# A nanobody against an Anaerofustis glutaredoxin domain-containing protein

A glutamate projects from a helix of the target, a glutaredoxin domain-containing protein from Anaerofustis, and meets the framework and loops of a nanobody binder. Every structure here is computed, and every binding outcome is inferred from those models rather than measured.

Target sequence: MKVTIYGMHKCINCRETMELFDSKKISYDFIEITDSTTTMKEFLKYRDNEKLFEEVKKENKIGIPFFVFEDGFKTLDIDKAINVIENN

Starting nanobody: QVQLVESGGGLVQAGGSLRLSCAASGSISSKSNMGWYRQAPGKQRELVATIYTGGYTLYADSVKGRFTISRDNAKNTVYLQMNSLKPEDTAVYYCRHYSRYGDDTDPYWGQGTQVTVSS

Numbering runs sequentially along each chain, not by an antibody scheme. The glutamate is target Glu16, which initially accepts hydrogen bonds from binder Tyr37 and Thr50, lies against Leu47 and forms a salt bridge with Arg96. The binder's CDR2 loop covers target Leu20, Ile78, Asp79 and Ile82, while CDR3 reaches target Asn13 and the loop around Lys61. Each trial modifies the current lead, the best design so far, and is judged against it.

## CDR2 and the helical face

The first trial puts leucine in place of binder Tyr52 and alanine in place of Leu58. This variant may well bind less tightly than the starting design, by prediction, and is set aside. The original side chains rest on target Ile78 and Leu20, respectively, and shrinking them plausibly removes hydrophobic cover. The variant cannot be placed reliably on the target, however, and neither substitution can be blamed alone.

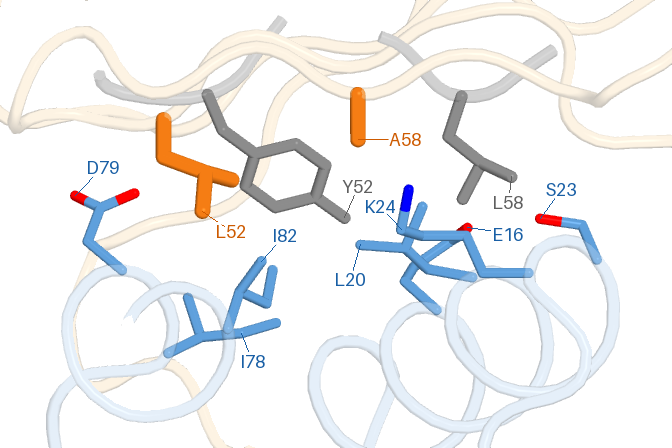
Leucine in place of Tyr52 and alanine in place of Leu58, with old side chains gray, new ones orange, and target residues including Leu20 and Ile78 blue. Throughout, dashed lines are the polar contacts of just the one model drawn; a bond that most other predictions lack is treated as absent in the text.

Histidine in place of binder Tyr56 is predicted to be strongly affinity-enhancing, and the variant becomes the current lead. The tyrosine lies against target Ile82. Histidine keeps that contact, and also rests against target Lys24 and hydrogen-bonds to it. An unprotonated imidazole nitrogen can accept a bond from lysine, which may suit this boundary between nonpolar and charged surface.

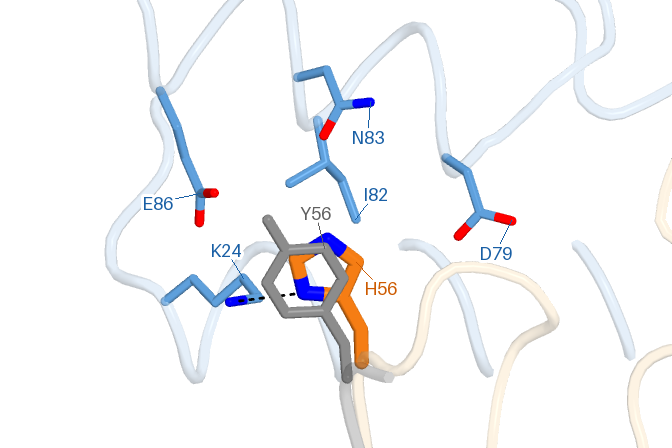
Histidine in place of Tyr56, with target Lys24 and Ile82.

## Where CDR2 and CDR3 meet the target

With tryptophan in place of binder Tyr98, the interaction is expected to be essentially unaffected, and the lead stays. In that lead, the tyrosine touches target Asn13 and hydrogen-bonds to Glu16. Tryptophan keeps the Asn13 contact and bonds there instead, while binder His56 loses its bond to target Lys24. The gains and losses may simply cancel.

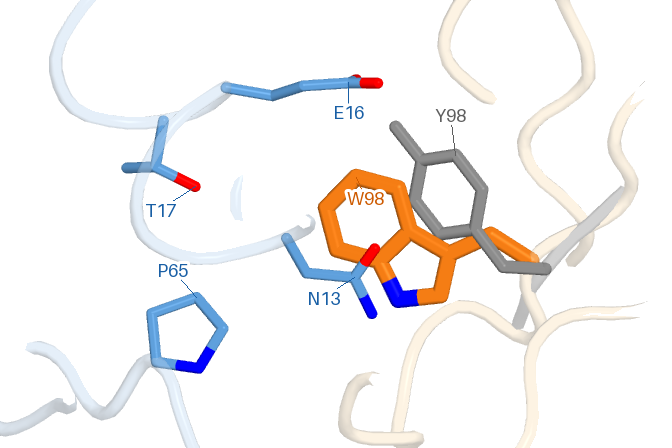
Tryptophan in place of Tyr98, with target Asn13 and Glu16.

Following the introduction of aspartate in place of binder Tyr52 and serine in place of Arg100, the complex shows severely impaired predicted binding. The tyrosine bonds to target Glu16 and covers Leu20 and Ile78, and the arginine forms salt bridges with target Asp77 and Asp79. No dependable arrangement emerges for the variant, which is discarded. Adding a negative charge and removing a positive one near these acids is a plausible cause, as is losing the ring.

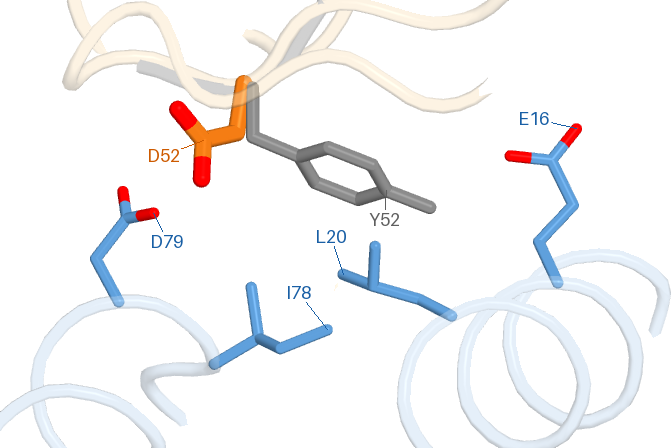
Aspartate in place of Tyr52, with the variant laid onto the earlier design's pose beside target Glu16, Leu20, Ile78 and Asp79.

The next trial combines serine in place of binder Thr53, tryptophan in place of Tyr98 and asparagine in place of Arg100. The computed verdict is improved binding, and all three are carried forward. Serine hydrogen-bonds to target Asp79, which threonine only grazes. Tryptophan again trades a bond with target Glu16 for one with Asn13, and asparagine replaces the salt bridges to target Asp77 and Asp79 with hydrogen bonds.

Elsewhere, binder Lys31 gains a salt bridge to target Asp77, and binder Tyr37 and Leu47 settle against target Glu16 as Tyr52 gives up its bond to it. Since tryptophan alone makes little difference, the gain probably needs at least one of its companions.

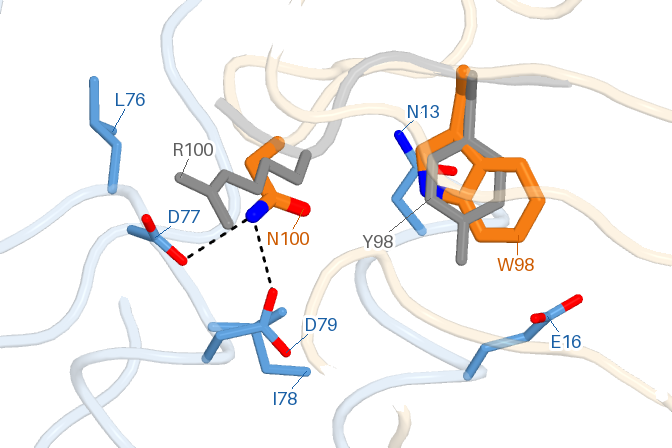
Asparagine in place of Arg100 and tryptophan in place of Tyr98, with target Asn13, Glu16, Asp77 and Asp79.

## Around the glutamate and its neighbouring helix

Taken alone, arginine in place of binder Tyr52 is predicted to give much weaker binding than the current lead, and is not kept. Tyrosine spans target Leu20 and Ile78. Arginine retains Ile78 and bonds to target Asn13, but leaves Leu20. Despite some new CDR3 contacts, binder Leu47 and Leu58 part from target Glu16, and binder Asp106 loses its salt bridge to target Lys61. A flexible, charged chain seems a poor replacement for a ring on this nonpolar patch.

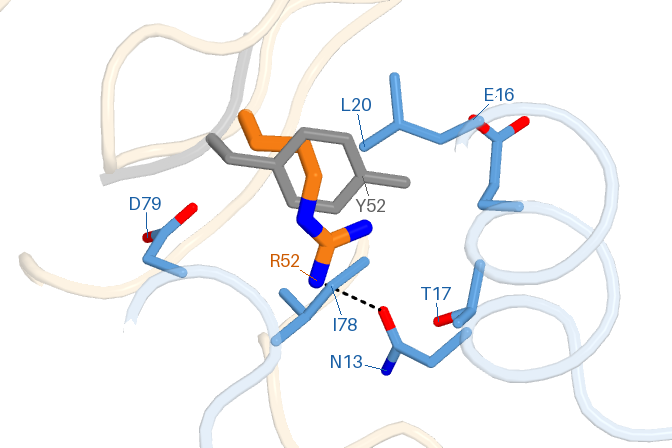
Arginine in place of Tyr52, with target Asn13, Leu20 and Ile78.

Proline in place of binder Thr50 is modelled as affinity-lowering, so threonine stays. Its hydroxyl bonds to target Glu16, whereas proline has no hydrogen-bond donor and makes no lasting contact. Binder Leu58 also loses touch with Glu16, and binder Trp98 loses its bond to target Asn13. Both the missing hydroxyl and proline's constraint on the backbone could contribute.

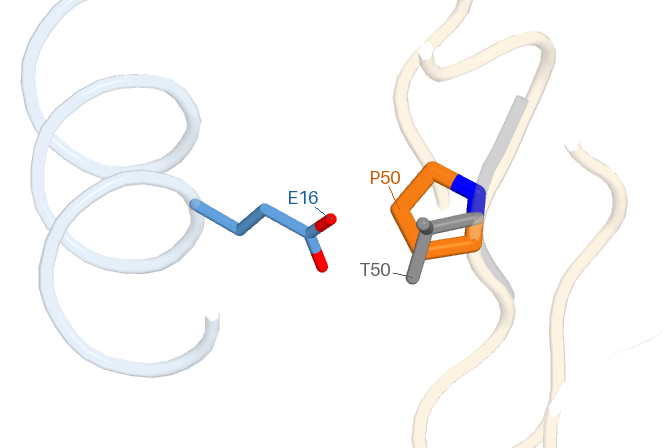
Proline in place of Thr50, with target Glu16.

With tyrosine back in place of binder His56, the interaction is predicted to be disfavoured, and histidine remains. Both rings lie against target Lys24 and Ile82, but tyrosine bonds to target Glu86 instead of Lys24. Contacts around target Glu16 rearrange, and binder Asp103 loses its bond to the backbone of target Ile62. The preference for histidine thus holds in two backgrounds, perhaps because the smaller ring pairs more readily with the lysine.

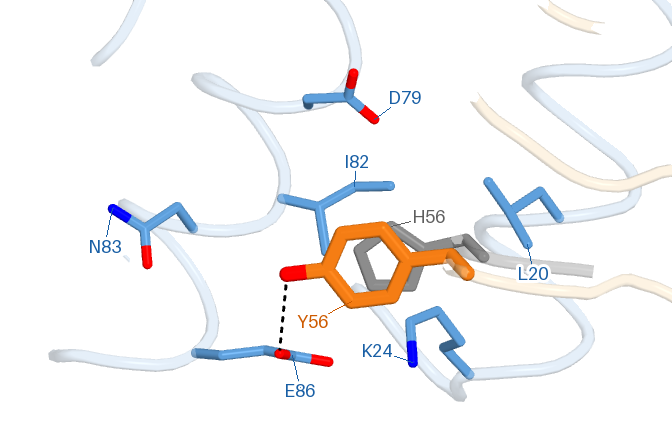
Tyrosine in place of His56, with target Lys24, Ile82 and Glu86.

Glutamate in place of binder Ser53, glycine in place of Thr57 and phenylalanine in place of Arg96 are tried together. The predicted verdict is greatly reduced binding, and none is retained. Glutamate gives up serine's bond to target Asp79 and brings a like charge near Asp77. Phenylalanine has no stable contact where arginine touches target Ile12 and bonds to Asn13. Position 57 only brushes target Leu20 either way, though glycine may loosen the backbone. The salt bridges of binder Lys31 and Asp106 also disappear, and the damage cannot be assigned to any one substitution.

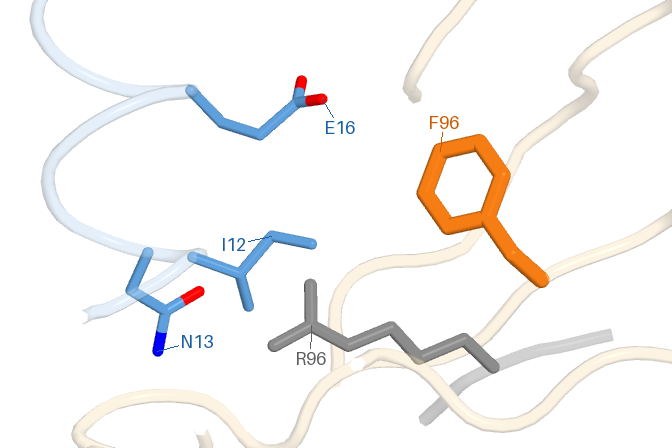
Phenylalanine in place of Arg96, with target Ile12, Asn13 and Glu16.

## The CDR3 rim and the aspartate pair

Phenylalanine in place of binder Gly102 may well leave binding as tight as in the current lead, according to the prediction, and is not adopted. Glycine skims target Asn13, Ile64 and Pro65, while the ring reaches target Glu55, Glu59 and Lys61. These charged partners probably offer little hydrophobic reward for the added contact.

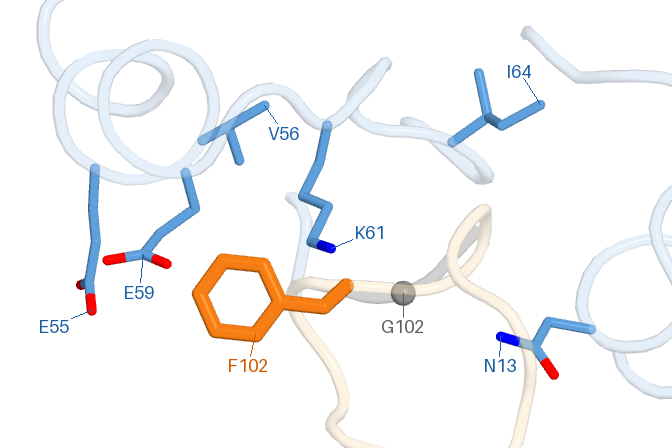
Phenylalanine in place of Gly102, with target Glu55, Glu59 and Lys61.

The variant with serine in place of both binder Lys31 and Thr105 is computed to be affinity-enhancing and becomes the current lead. The CDR1 lysine pairs with target Asp77 but also sits near the like charge of target Lys80, whereas serine only just reaches Asp77. Position 105 has no persistent contact before or after, and binder Ser53 loses its bond to target Asp79. Relief of repulsion may outweigh the lost bonds, although neither substitution is tested alone.

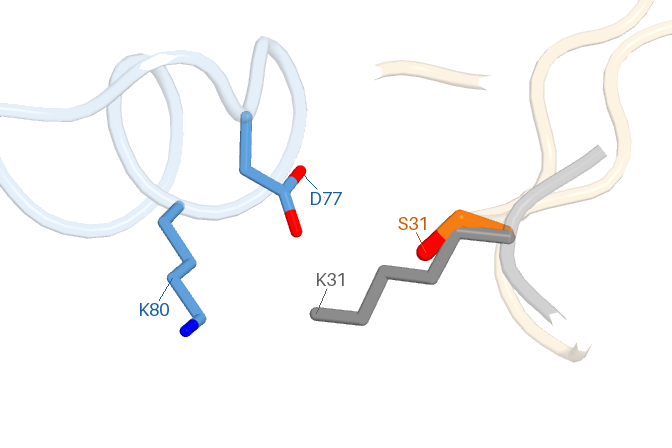
Serine in place of Lys31, with target Asp77 and Lys80.

With arginine in place of binder Gly54, the interaction is expected to be disfavoured, and glycine stays. Glycine bonds through its backbone to target Asp79. Arginine merely leans on that aspartate, forming no salt bridge despite its opposite charge. Binder Ser53 and Asn100 pick up bonds to Asp79, but binder Tyr101 leaves target Leu76. Glycine may allow a close backbone approach that a long side chain disturbs.

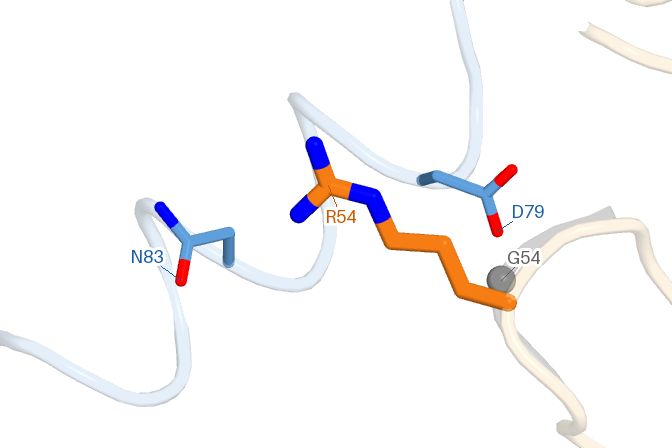
Arginine in place of Gly54, with target Asp79 and Asn83.

Following the introduction of serine in place of binder Gly102, the modelled complex shows essentially unchanged binding, and the lead stands. A backbone bond to target Ile64 gives way to one with Asn13. Binder Tyr101 gains contact with target Glu55, while binder Asp103 stops resting on target Ile62. This stretch of CDR3 appears to have several comparable arrangements.

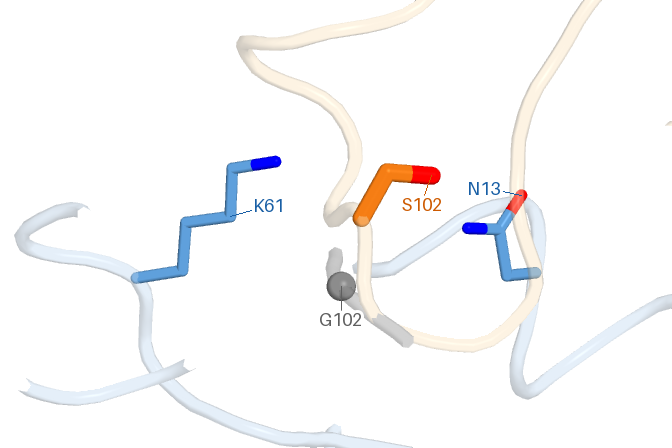
Serine in place of Gly102, with target Asn13 and Lys61.

## The base of CDR3 and the aromatic contacts

The predicted verdict on alanine in place of binder Pro107 is improved binding, and the substitution joins the current lead. Neither residue holds a contact with the target. Binder Gly102 gains a backbone bond to target Asn13, but binder Asp103 loses its hold on target Ile62, and binder Asp104 its bond to the backbone of target Ile12. These contacts do not explain the gain, though releasing proline's constraint might let the loop settle more easily.

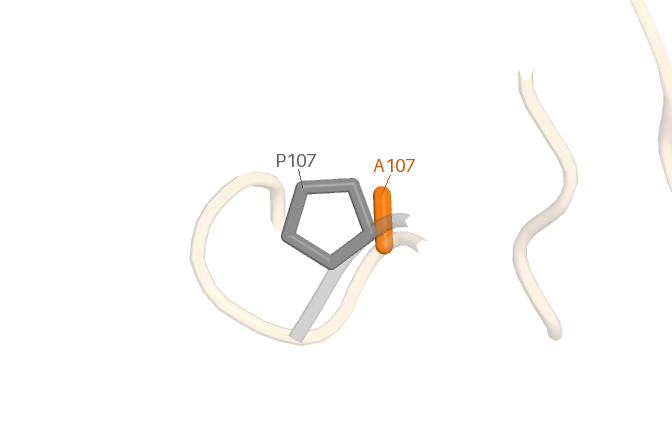
Alanine in place of Pro107, with no target residue close enough to be drawn.

Taken alone, glutamine in place of binder Tyr52 is expected to give far weaker binding than the current lead, and is rejected. Where tyrosine rests on target Leu20 and Ile78, glutamine makes only glancing contact with them and with Asp79. Binder Thr50 also loses its bond to target Glu16, and new contacts from binder His56, Asn100 and Tyr101 evidently do not compensate. As with arginine, the likely deficit is the broad aromatic face.

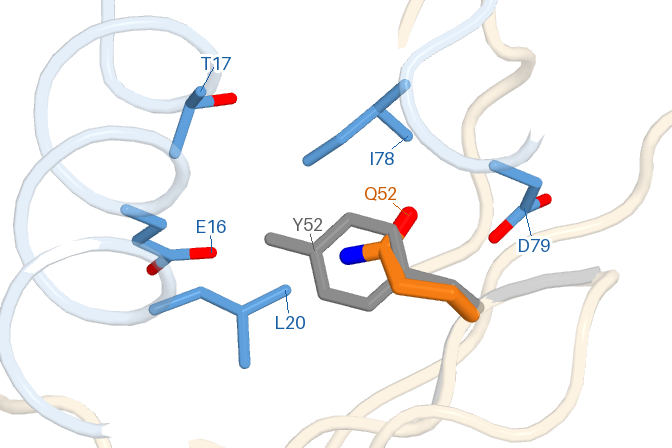
Glutamine in place of Tyr52, with target Glu16, Leu20, Ile78 and Asp79.

Phenylalanine in place of binder Tyr101 is modelled as affinity-preserving, and the lead keeps tyrosine. Both rings sit against target Val56 and Leu76, which suggests that the hydroxyl adds little on this nonpolar surface.

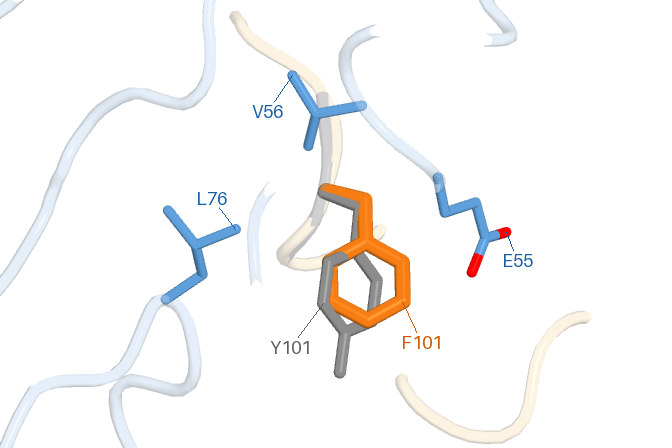
Phenylalanine in place of Tyr101, with target Glu55, Val56 and Leu76.

## The interface as a whole

The best design overall is the lead that acquires Ala107, and it also carries Ser31, Ser53, His56, Trp98, Asn100 and Ser105. Its predicted binding is far better than that of the starting nanobody, and its interface is modelled with confidence.

Final nanobody: QVQLVESGGGLVQAGGSLRLSCAASGSISSSSNMGWYRQAPGKQRELVATIYSGGHTLYADSVKGRFTISRDNAKNTVYLQMNSLKPEDTAVYYCRHWSNYGDDSDAYWGQGTQVTVSS

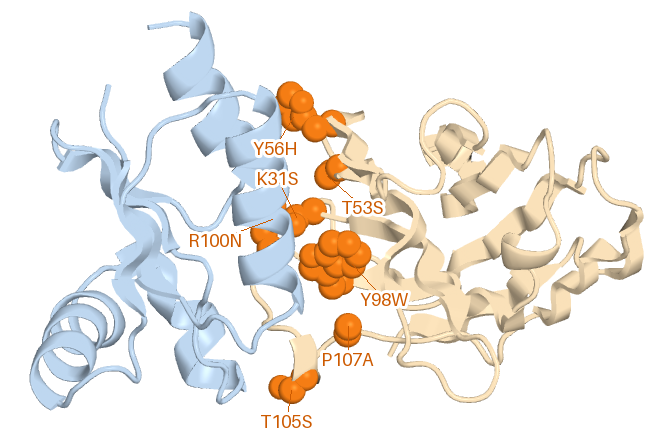
The whole final complex, with the target pale blue, the binder pale orange and the side chains that differ from the start as orange spheres.

The predictions favour a binder with tyrosine at 52 spread across target Leu20 and Ile78, and histidine at 56 beside target Lys24 and Ile82. Around target Glu16, the favoured design keeps hydroxyl donors at binder positions 37 and 50 and leucines at 47 and 58. The target's Asp77 and Asp79 are met by compact, neutral binder residues: asparagine at 100, the backbone of Gly54, and nearby serines at 31 and 53. Support for the asparagine and serines comes only from combined substitutions.

In CDR3, the models favour retaining Arg96 against target Ile12 and Asn13. They accept tyrosine or tryptophan at 98, tyrosine or phenylalanine at 101, and small or large residues at 102, and they prefer alanine to proline at 107. They argue against replacing the ring at 52 with a charged or flexible polar chain, against proline at 50 and arginine at 54, and, less certainly, against adding negative charge beside the target's aspartates.